Biochemist: Which surface does the nanobody cover on this SUF system FeS cluster assembly SufBD core domain-containing protein from Muribaculaceae?

The target is: MGDNGTGNKRLVISQQERMALTIVHGAGCTKEERLPADIEIREGGSLEIVIVSLSGGDSAADGGFSLATDIRLTGENASCRIYGAAICKGNDGTEMKINVRHLAENCTSTQSFRTIASGNAKCGFHGKITVAPGAQRTEAYQESHGILLSENARIETLPQLEIYADDVKCSHGATIGKLDENQIFYMRSRGISEKNARDILLRAFVSPIIGMIHEDTDKERIGLHVDNLLISI

The starting nanobody is: QVQLVESGGGLVQAGGSLRLSCAASGSINAHILMGWYRQAPGKERELVAAILAGSSITYYADSVKGRFTISRDNAKNTVYLQMNSLKPEDTAVYYCAAIDLLSVTDYWGQGTQVTVSS

The predicted pose of the binder on its target:
């Protein structure tokens, strides 16, 4: 396990401030960085978070990966975008709990997660969106998609919406399934082996999340670790 | 919507090298698989190498592993096939292909001849 020091548990995004964070756990992690447990986003502030949890690596060794954060949009026109990818195998355990609270008008949020689980891995995503009574014209979207590669792997997704305002656009959706056999058949008809077709589809499944990583050097490095992991899965 | 233009083919002595280029016009996104196929006289077209756009994932036919390298330049929308240690058996028309994994649609170039003399 990497750095276990006590970090800052609270982050404030000031008025009109824009911030992007990338949190990497497991393979590809070069610096342990914890997502603050409490995040406030003030008027016109914007936060984008990319979370990547990859099986393997020293920092992923003990106890699995657990993340919980409460994000409060306290000023008008604040925004928050959260993208996550998890690739788990063996006996990996992951749990991500994301609570986004819309407390002011005209705020937007997006939660988009993609999970691949193999072996006996158990991966959880628990997303919650709360829209306070006065938070009119809120737009909040939550999606969680999972691919199971083994009979013993488990993906648990528990999206929750608590909407107390009338003029809002909110939705959530979750899917958990296997690779699309029609797409595999198509690639095989083009001379791509079944093994390579599955690897390609898994990479294509997570690459939208990896593509959101802000720094190009981090994106390339993490992408290589994803590629290596998917070859052996 | 996607046009592919191959170049770099030609005549080369056994043991030599060639570099094929495939310039794409149109948008190449992360879910497109770019590949090289070849067809020798009297044989069916076969996959030689492929690379997934937006990643470093590559795939090679067993007959070319260790000798051929596929790569891409995103800024130029171009895919390359570096062919080293060429053998007469590598003689074929080489085709560039783009396979859209989401729409299940593929695009092909016109082909470029590679001839390896003994």
């Amino acid at each position: 396990m990497g750095d276990n020091g006590t970090g800052n548990k609270r982050l404030v995004i000031s008025q009109q401030e824009r911030m992007a964070l990338t949190i990497v756990h497991g393979a590809g992690c070069t610096k342990e960085e914890r997502l603050p447990a409490d995040i406030e986003i003030r008027e016109g502030g914007s936060l984008e978070i990319v979370i990547v949890s990859l099986s393997g690596g020293d920092s992923a060794a003990d106890g699995g990966f657990s993340l919980a954060t409460d994000i409060r949009l306290t000023g008008e026109n604040a925004s928050c975008r959260i993208y996550g990818a998890a690739i788990c195998k063996g006996n990996d355990g992951t749990e991500m709990k994301i609570n986004v609270r819309h407390l002011a008008e005209n705020c937007t949020s997006t939660q988009s997660f993609r999970t691949i689980a193999s072996g006996n891995a158990k991966c959880g995503f628990h997303g919650k969106i709360t829209v306070a009574p006065g938070a009119q014209r809120t737009e909040a979207y939550q999606e969680s998609h999972g691919i199971l590669l083994s009979e013993n792997a488990r993906i648990e997704t528990l999206p929750q919406l608590e909407i107390y305002a009338d003029d809002v656009k909110c939705s959530h959706g979750a899917t958990i399934g296997k690779l699309d056999e029609n797409q595999i058949f198509y690639m095989r008809s083009r001379g791509i082996s079944e093994k390579n077709a599955r690897d390609i589809l898994l990479r294509a499944f997570v690459s939208p999340i990896i593509g959101m990583i802000h720094e190009d050097t981090d994106k390339e490095r993490i992408g290589l670790h994803v590629d290596n992991l998917l070859i052996s899965i | 919507q996607v046009q592919l233009v191959e170049s770099g083919g030609g005549l080369v002595q056994a043991g030599g090298s060639l570099r094929l280029s495939c310039a794409a016009s149109g948008s190449i996104n992360a879910h497109i698989l770019m590949g090289w196929y070849r067809q020798a006289p009297g044989k069916e077209r076969e996959l030689v190498a492929a690379i997934l756009a937006g990643s470093s994932i590559t795939y090679y036919a067993d007959s070319v592993k260790g000798r051929f390298t596929i790569s891409r330049d995103n800024a130029k929308n171009t895919v390359y096939l570096q062919m080293n240690s060429l053998k007469p058996e590598d003689t074929a028309v080489y085709y560039c292909a783009a396979i859209d994994l989401l729409s299940v649609t593929d695009y092909w170039g016109q082909g470029t001849q590679v001839t390896v003399s003994s």

Structural biologist: It covers a mostly helical patch near the target's C-terminus, where hydrophobic Met187, Ile192 and Ile200 lie alongside Gln183, Tyr186, Arg190, Arg203 and Asp227. Numbering runs sequentially along each chain, without an antibody scheme. All structures and outcomes here are a model's predictions, plausible but untested by experiment.

Biochemist: What does Asp106→Lys do in the binder's CDR3?

Structural biologist: Computed binding goes down. Asp106 forms a salt bridge with target Arg190 and a backbone hydrogen bond to Tyr186. With lysine there is no reliable pose, plausibly because two positive charges now meet.

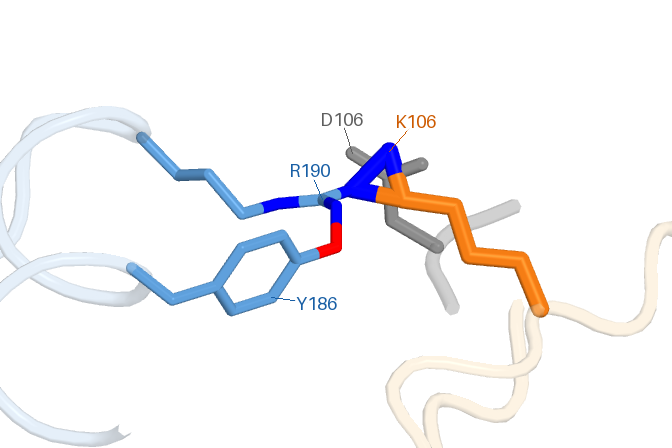
Asp106→Lys, with the old side chain gray, the new one orange, and target Tyr186 and Arg190 blue. Here and below, any dashes link polar atoms that lie close in one sampled model; the discussion ignores those that don't recur across predictions.

Biochemist: And Leu101→Lys, in the same loop?

Structural biologist: It also lowers computed binding. The leucine rests against target Met187 and Ile200, and its backbone hydrogen-bonds to Gln183. The lysine design cannot be placed confidently, which suggests that this greasy patch resists a charge.

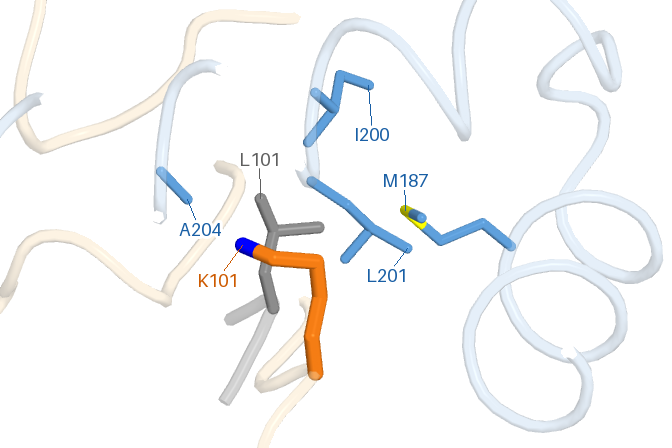
Leu101→Lys beside target Met187, Ile200, Leu201 and Ala204.

Biochemist: What about its neighbor, Leu102→Arg?

Structural biologist: Computed binding goes up, and this design becomes the parent, the base for further mutations. Either side chain only grazes target Gln183, while binder Leu52 loses contact with target Arg203, and binder Tyr59 and Leu101 with target Ile200. The contacts don't explain the gain.

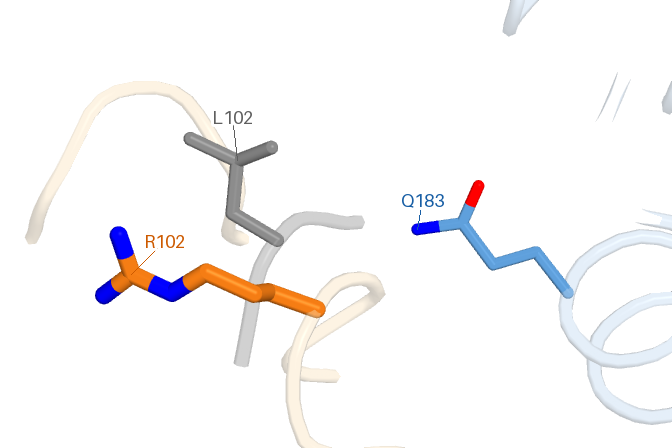
Leu102→Arg beside target Gln183.

Biochemist: How does Leu33→Phe fare in CDR1?

Structural biologist: Computed binding drops. In the parent, the leucine just brushes target Ile192; with phenylalanine, no dependable pose emerges. The ring may be too bulky for the space.

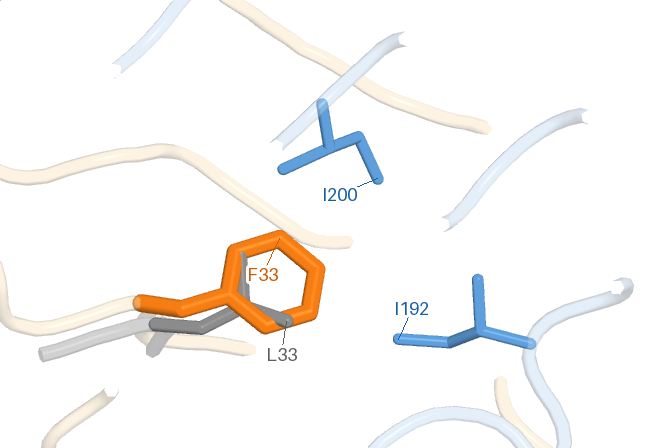
Leu33→Phe with target Ile192 and Ile200.

Biochemist: Back in CDR3, what comes of Ile99→Tyr?

Structural biologist: A fall in computed binding. Isoleucine lies against target Tyr186 and Arg190, whereas the tyrosine design has no trustworthy placement. Its size or its hydroxyl could be responsible; this design alone can't say which.

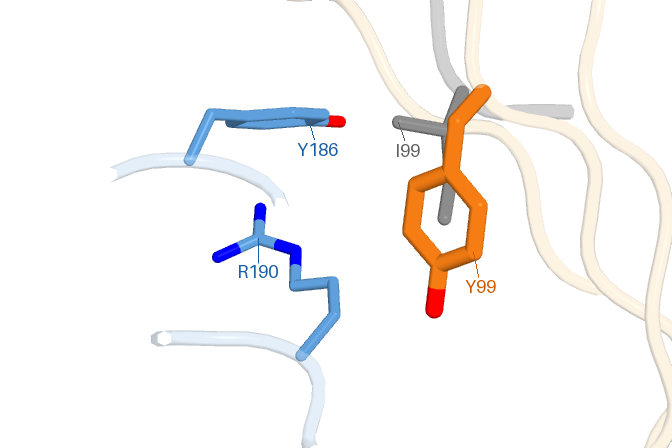
Ile99→Tyr with target Tyr186 and Arg190.

Biochemist: What happens with Asp106→Tyr?

Structural biologist: Computed binding holds about level, so the parent stays. Tyrosine trades the salt bridge and backbone hydrogen bond for packing against target Tyr186 and Arg190. The pose shifts: binder Ile99 loses both those residues, while binder Leu52, Ile57 and Tyr59 gain contacts with target Arg203, Asp227 and Asp199, respectively. The gains and losses seem to cancel.

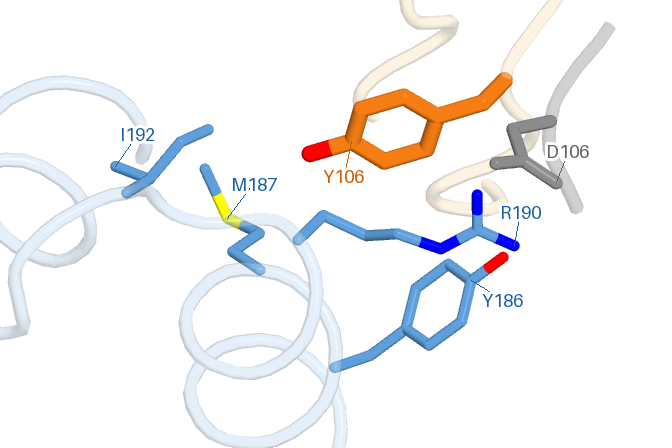
Asp106→Tyr among target Tyr186, Met187, Arg190 and Ile192.

Biochemist: Suppose CDR3 takes Asp100→Trp, Leu101→Asn and Val104→Tyr together?

Structural biologist: There is little change in computed binding, and none is kept. Position 100 skims target Tyr186 either way. Asn101 gives up leucine's packing on target Met187 and its hydrogen bond to Gln183, while Tyr104 keeps target Tyr186 and adds Asn182. Binder Tyr37 and Tyr59 also gain contacts. These effects may offset one another, but they can't be separated.

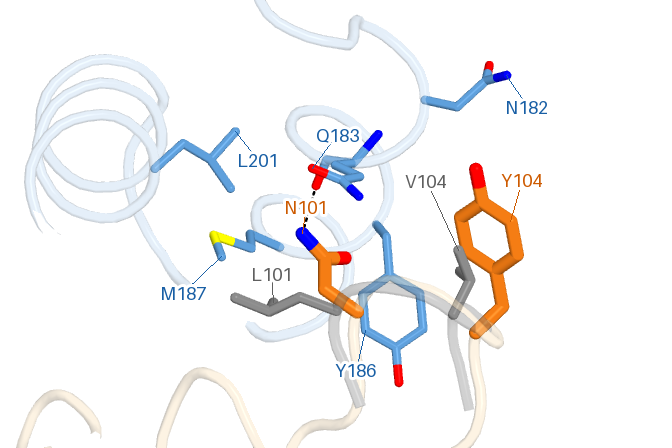
Val104→Tyr and Leu101→Asn near target Asn182, Gln183, Tyr186 and Met187.

Biochemist: And Asp106→Phe?

Structural biologist: That sends computed binding down. No convincing pose replaces the one in which aspartate holds target Tyr186 and Arg190. Since tyrosine is tolerated, its hydroxyl may matter at this polar site.

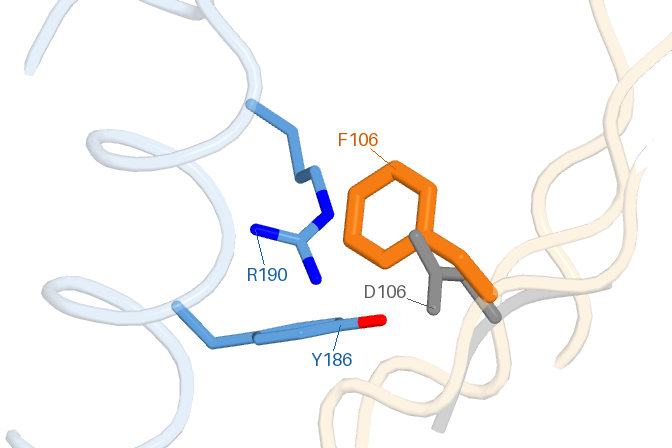
Asp106→Phe laid onto the parent's pose, with target Tyr186 and Arg190.

Biochemist: What does Ile99→Thr give?

Structural biologist: Lower computed binding, and an uncertain pose. Threonine is smaller and more polar than isoleucine, so it probably covers target Tyr186 and Arg190 less well.

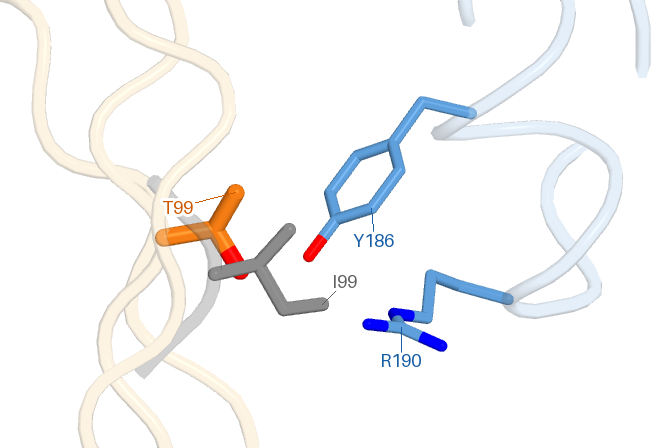
Ile99→Thr beside target Tyr186 and Arg190.

Biochemist: How about Val104→Leu?

Structural biologist: Computed binding rises, making this the new parent. Valine touches only target Tyr186. Leucine keeps that contact, reaches Gln183 and adds a backbone hydrogen bond to Tyr186. Its extra length may seat the loop better against the helix.

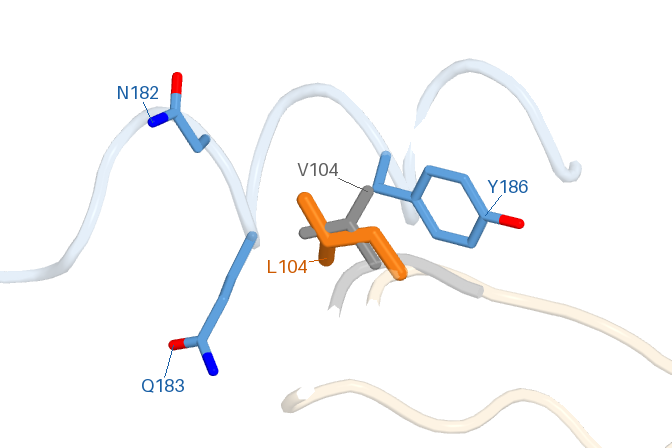
Val104→Leu with target Asn182, Gln183 and Tyr186.

Biochemist: What is the effect of Leu33→Ile?

Structural biologist: Computed binding is essentially unchanged, and the parent keeps leucine. Here leucine contacts target Ile200, and isoleucine adds Met187 without evident benefit. The two similarly sized hydrophobic side chains appear to suit the patch equally.

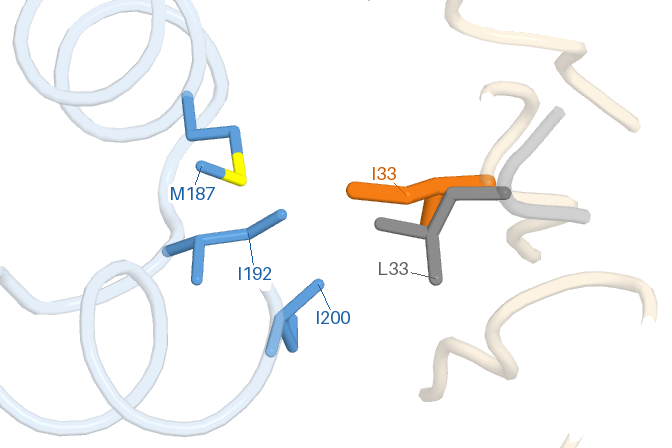
Leu33→Ile with target Met187, Ile192 and Ile200.

Biochemist: And of Asp106→Arg?

Structural biologist: Computed binding falls sharply. The parent's aspartate hydrogen-bonds to target Tyr186 through both backbone and side chain, and pairs with Arg190. Arginine leaves no credible pose. As with lysine, repulsion from target Arg190 is the likely cause.

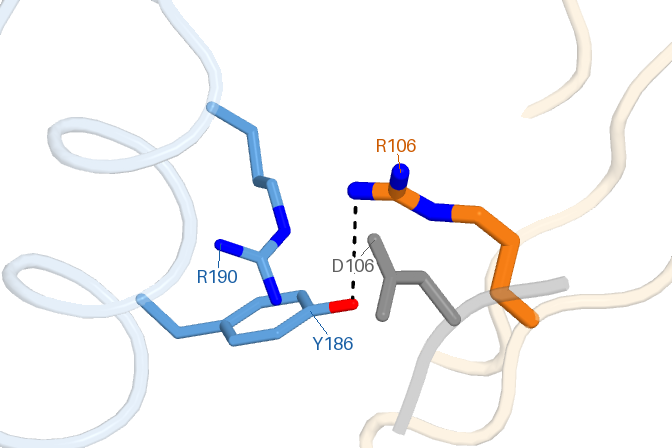
Asp106→Arg beside target Tyr186 and Arg190.

Biochemist: Where does Ile99→Phe lead?

Structural biologist: To higher computed binding, and it is carried forward. Phenylalanine meets target Tyr186 and Arg190, as isoleucine does. Binder Leu101 gains contact with Tyr186, although binder Leu104 loses its backbone hydrogen bond and Arg102 approaches the like-charged target Arg114. A ring evidently can fit, which points to the hydroxyl as tyrosine's problem, though the parents differ.

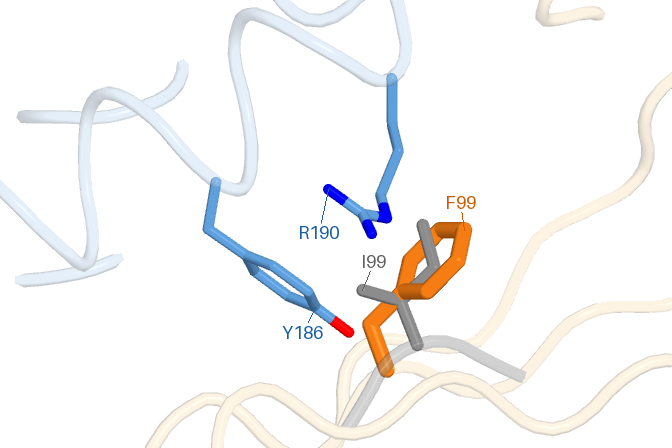
Ile99→Phe with target Tyr186 and Arg190.

Biochemist: What about combining Leu33→Ile, Phe99→Leu and, in CDR2, Ile57→Leu?

Structural biologist: Together they raise computed binding, and all three enter the parent. Ile33 extends from target Ile200 to Met187 and Ile192. Leu57 retains target Arg203 and Asp227, and Leu99 retains Tyr186 and Arg190.

Elsewhere, binder Leu47 reaches target Gly191, binder Gly54 and Ser55 engage target Arg203, and the like-charge pairing disappears, while contacts with target Ala204 and Asp199 are lost. No single mutation earns the credit, and Ile33 alone is neutral in an earlier parent.

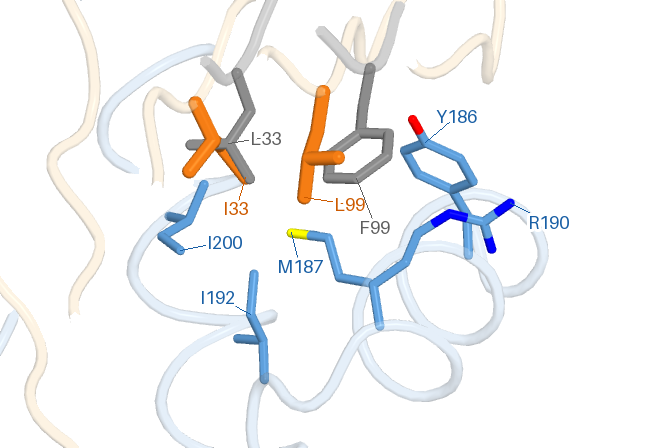
Leu33→Ile and Phe99→Leu among target Tyr186, Met187, Arg190, Ile192 and Ile200.

Biochemist: How does Ile33→Arg do?

Structural biologist: Computed binding goes down steeply. Arginine keeps target Ile200 but loses Met187 and Ile192, and binder Tyr37, Leu47 and Gly54 each lose a contact. A long, charged side chain probably disrupts this hydrophobic center.

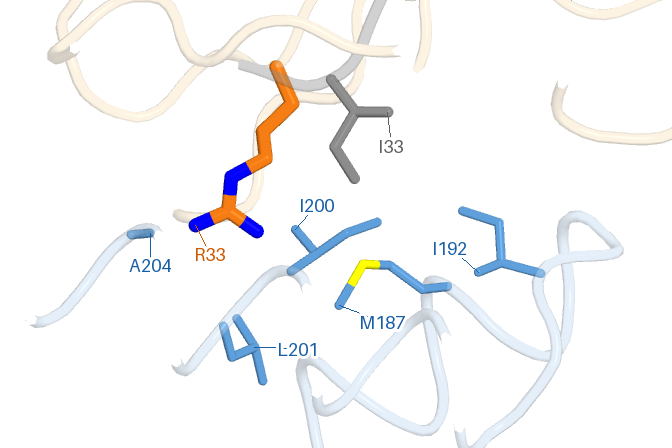
Ile33→Arg near target Met187, Ile192, Ile200, Leu201 and Ala204.

Biochemist: And Arg102→Val?

Structural biologist: It leaves computed binding about where it is, so arginine stays. Both side chains make only glancing contact with target Gln183, and valine's equal showing suggests that positive charge isn't needed here.

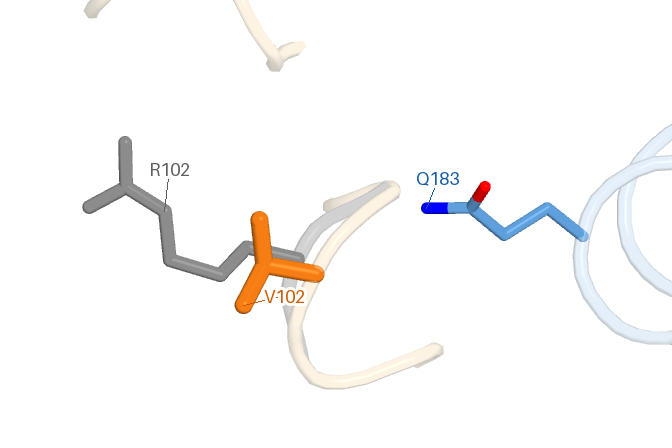
Arg102→Val beside target Gln183.

Biochemist: Which design is best overall?

Structural biologist: The one carrying Leu33→Ile, Ile57→Leu, Ile99→Leu, Leu102→Arg and Val104→Leu. Its computed binding is far above the starting nanobody's, and its interface is confidently predicted.

Its sequence is: QVQLVESGGGLVQAGGSLRLSCAASGSINAHIIMGWYRQAPGKERELVAAILAGSSLTYYADSVKGRFTISRDNAKNTVYLQMNSLKPEDTAVYYCAALDLRSLTDYWGQGTQVTVSS

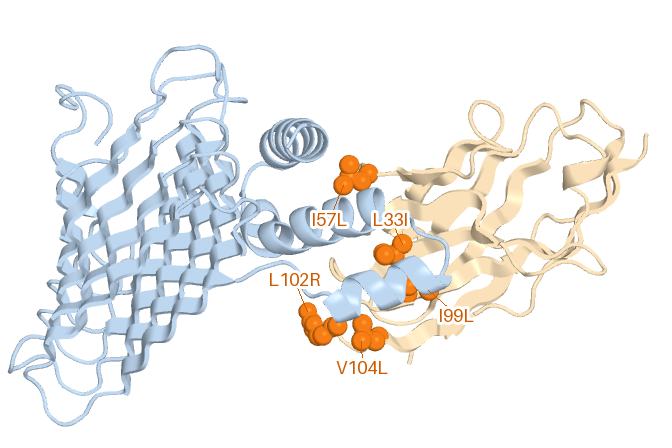
The final complex, with the target pale blue, the binder pale orange, and side chains that differ from the start as orange spheres.

Biochemist: So what does this target want from a binder?

Structural biologist: The predictions favor hydrophobic packing beside one salt bridge. Binder position 33 suits isoleucine or leucine against the target's Met187, Ile192 and Ile200 patch. Around target Tyr186, they favor a nonpolar residue such as leucine or phenylalanine at binder position 99, and leucines at 101 and 104. Binder Asp106 pairs with target Arg190, with tyrosine the only tolerated replacement among those tried.

In the best design, framework Tyr37 and Leu47 cover the target from Arg190 to Ile192, while CDR2 covers Asn196, Ile200, Arg203 and Asp227. Binder position 102 is peripheral and accepts arginine or valine. The predictions disfavor positive charge at binder positions 33, 101 and 106, phenylalanine at 33 and 106, and hydroxyl-bearing side chains at 99.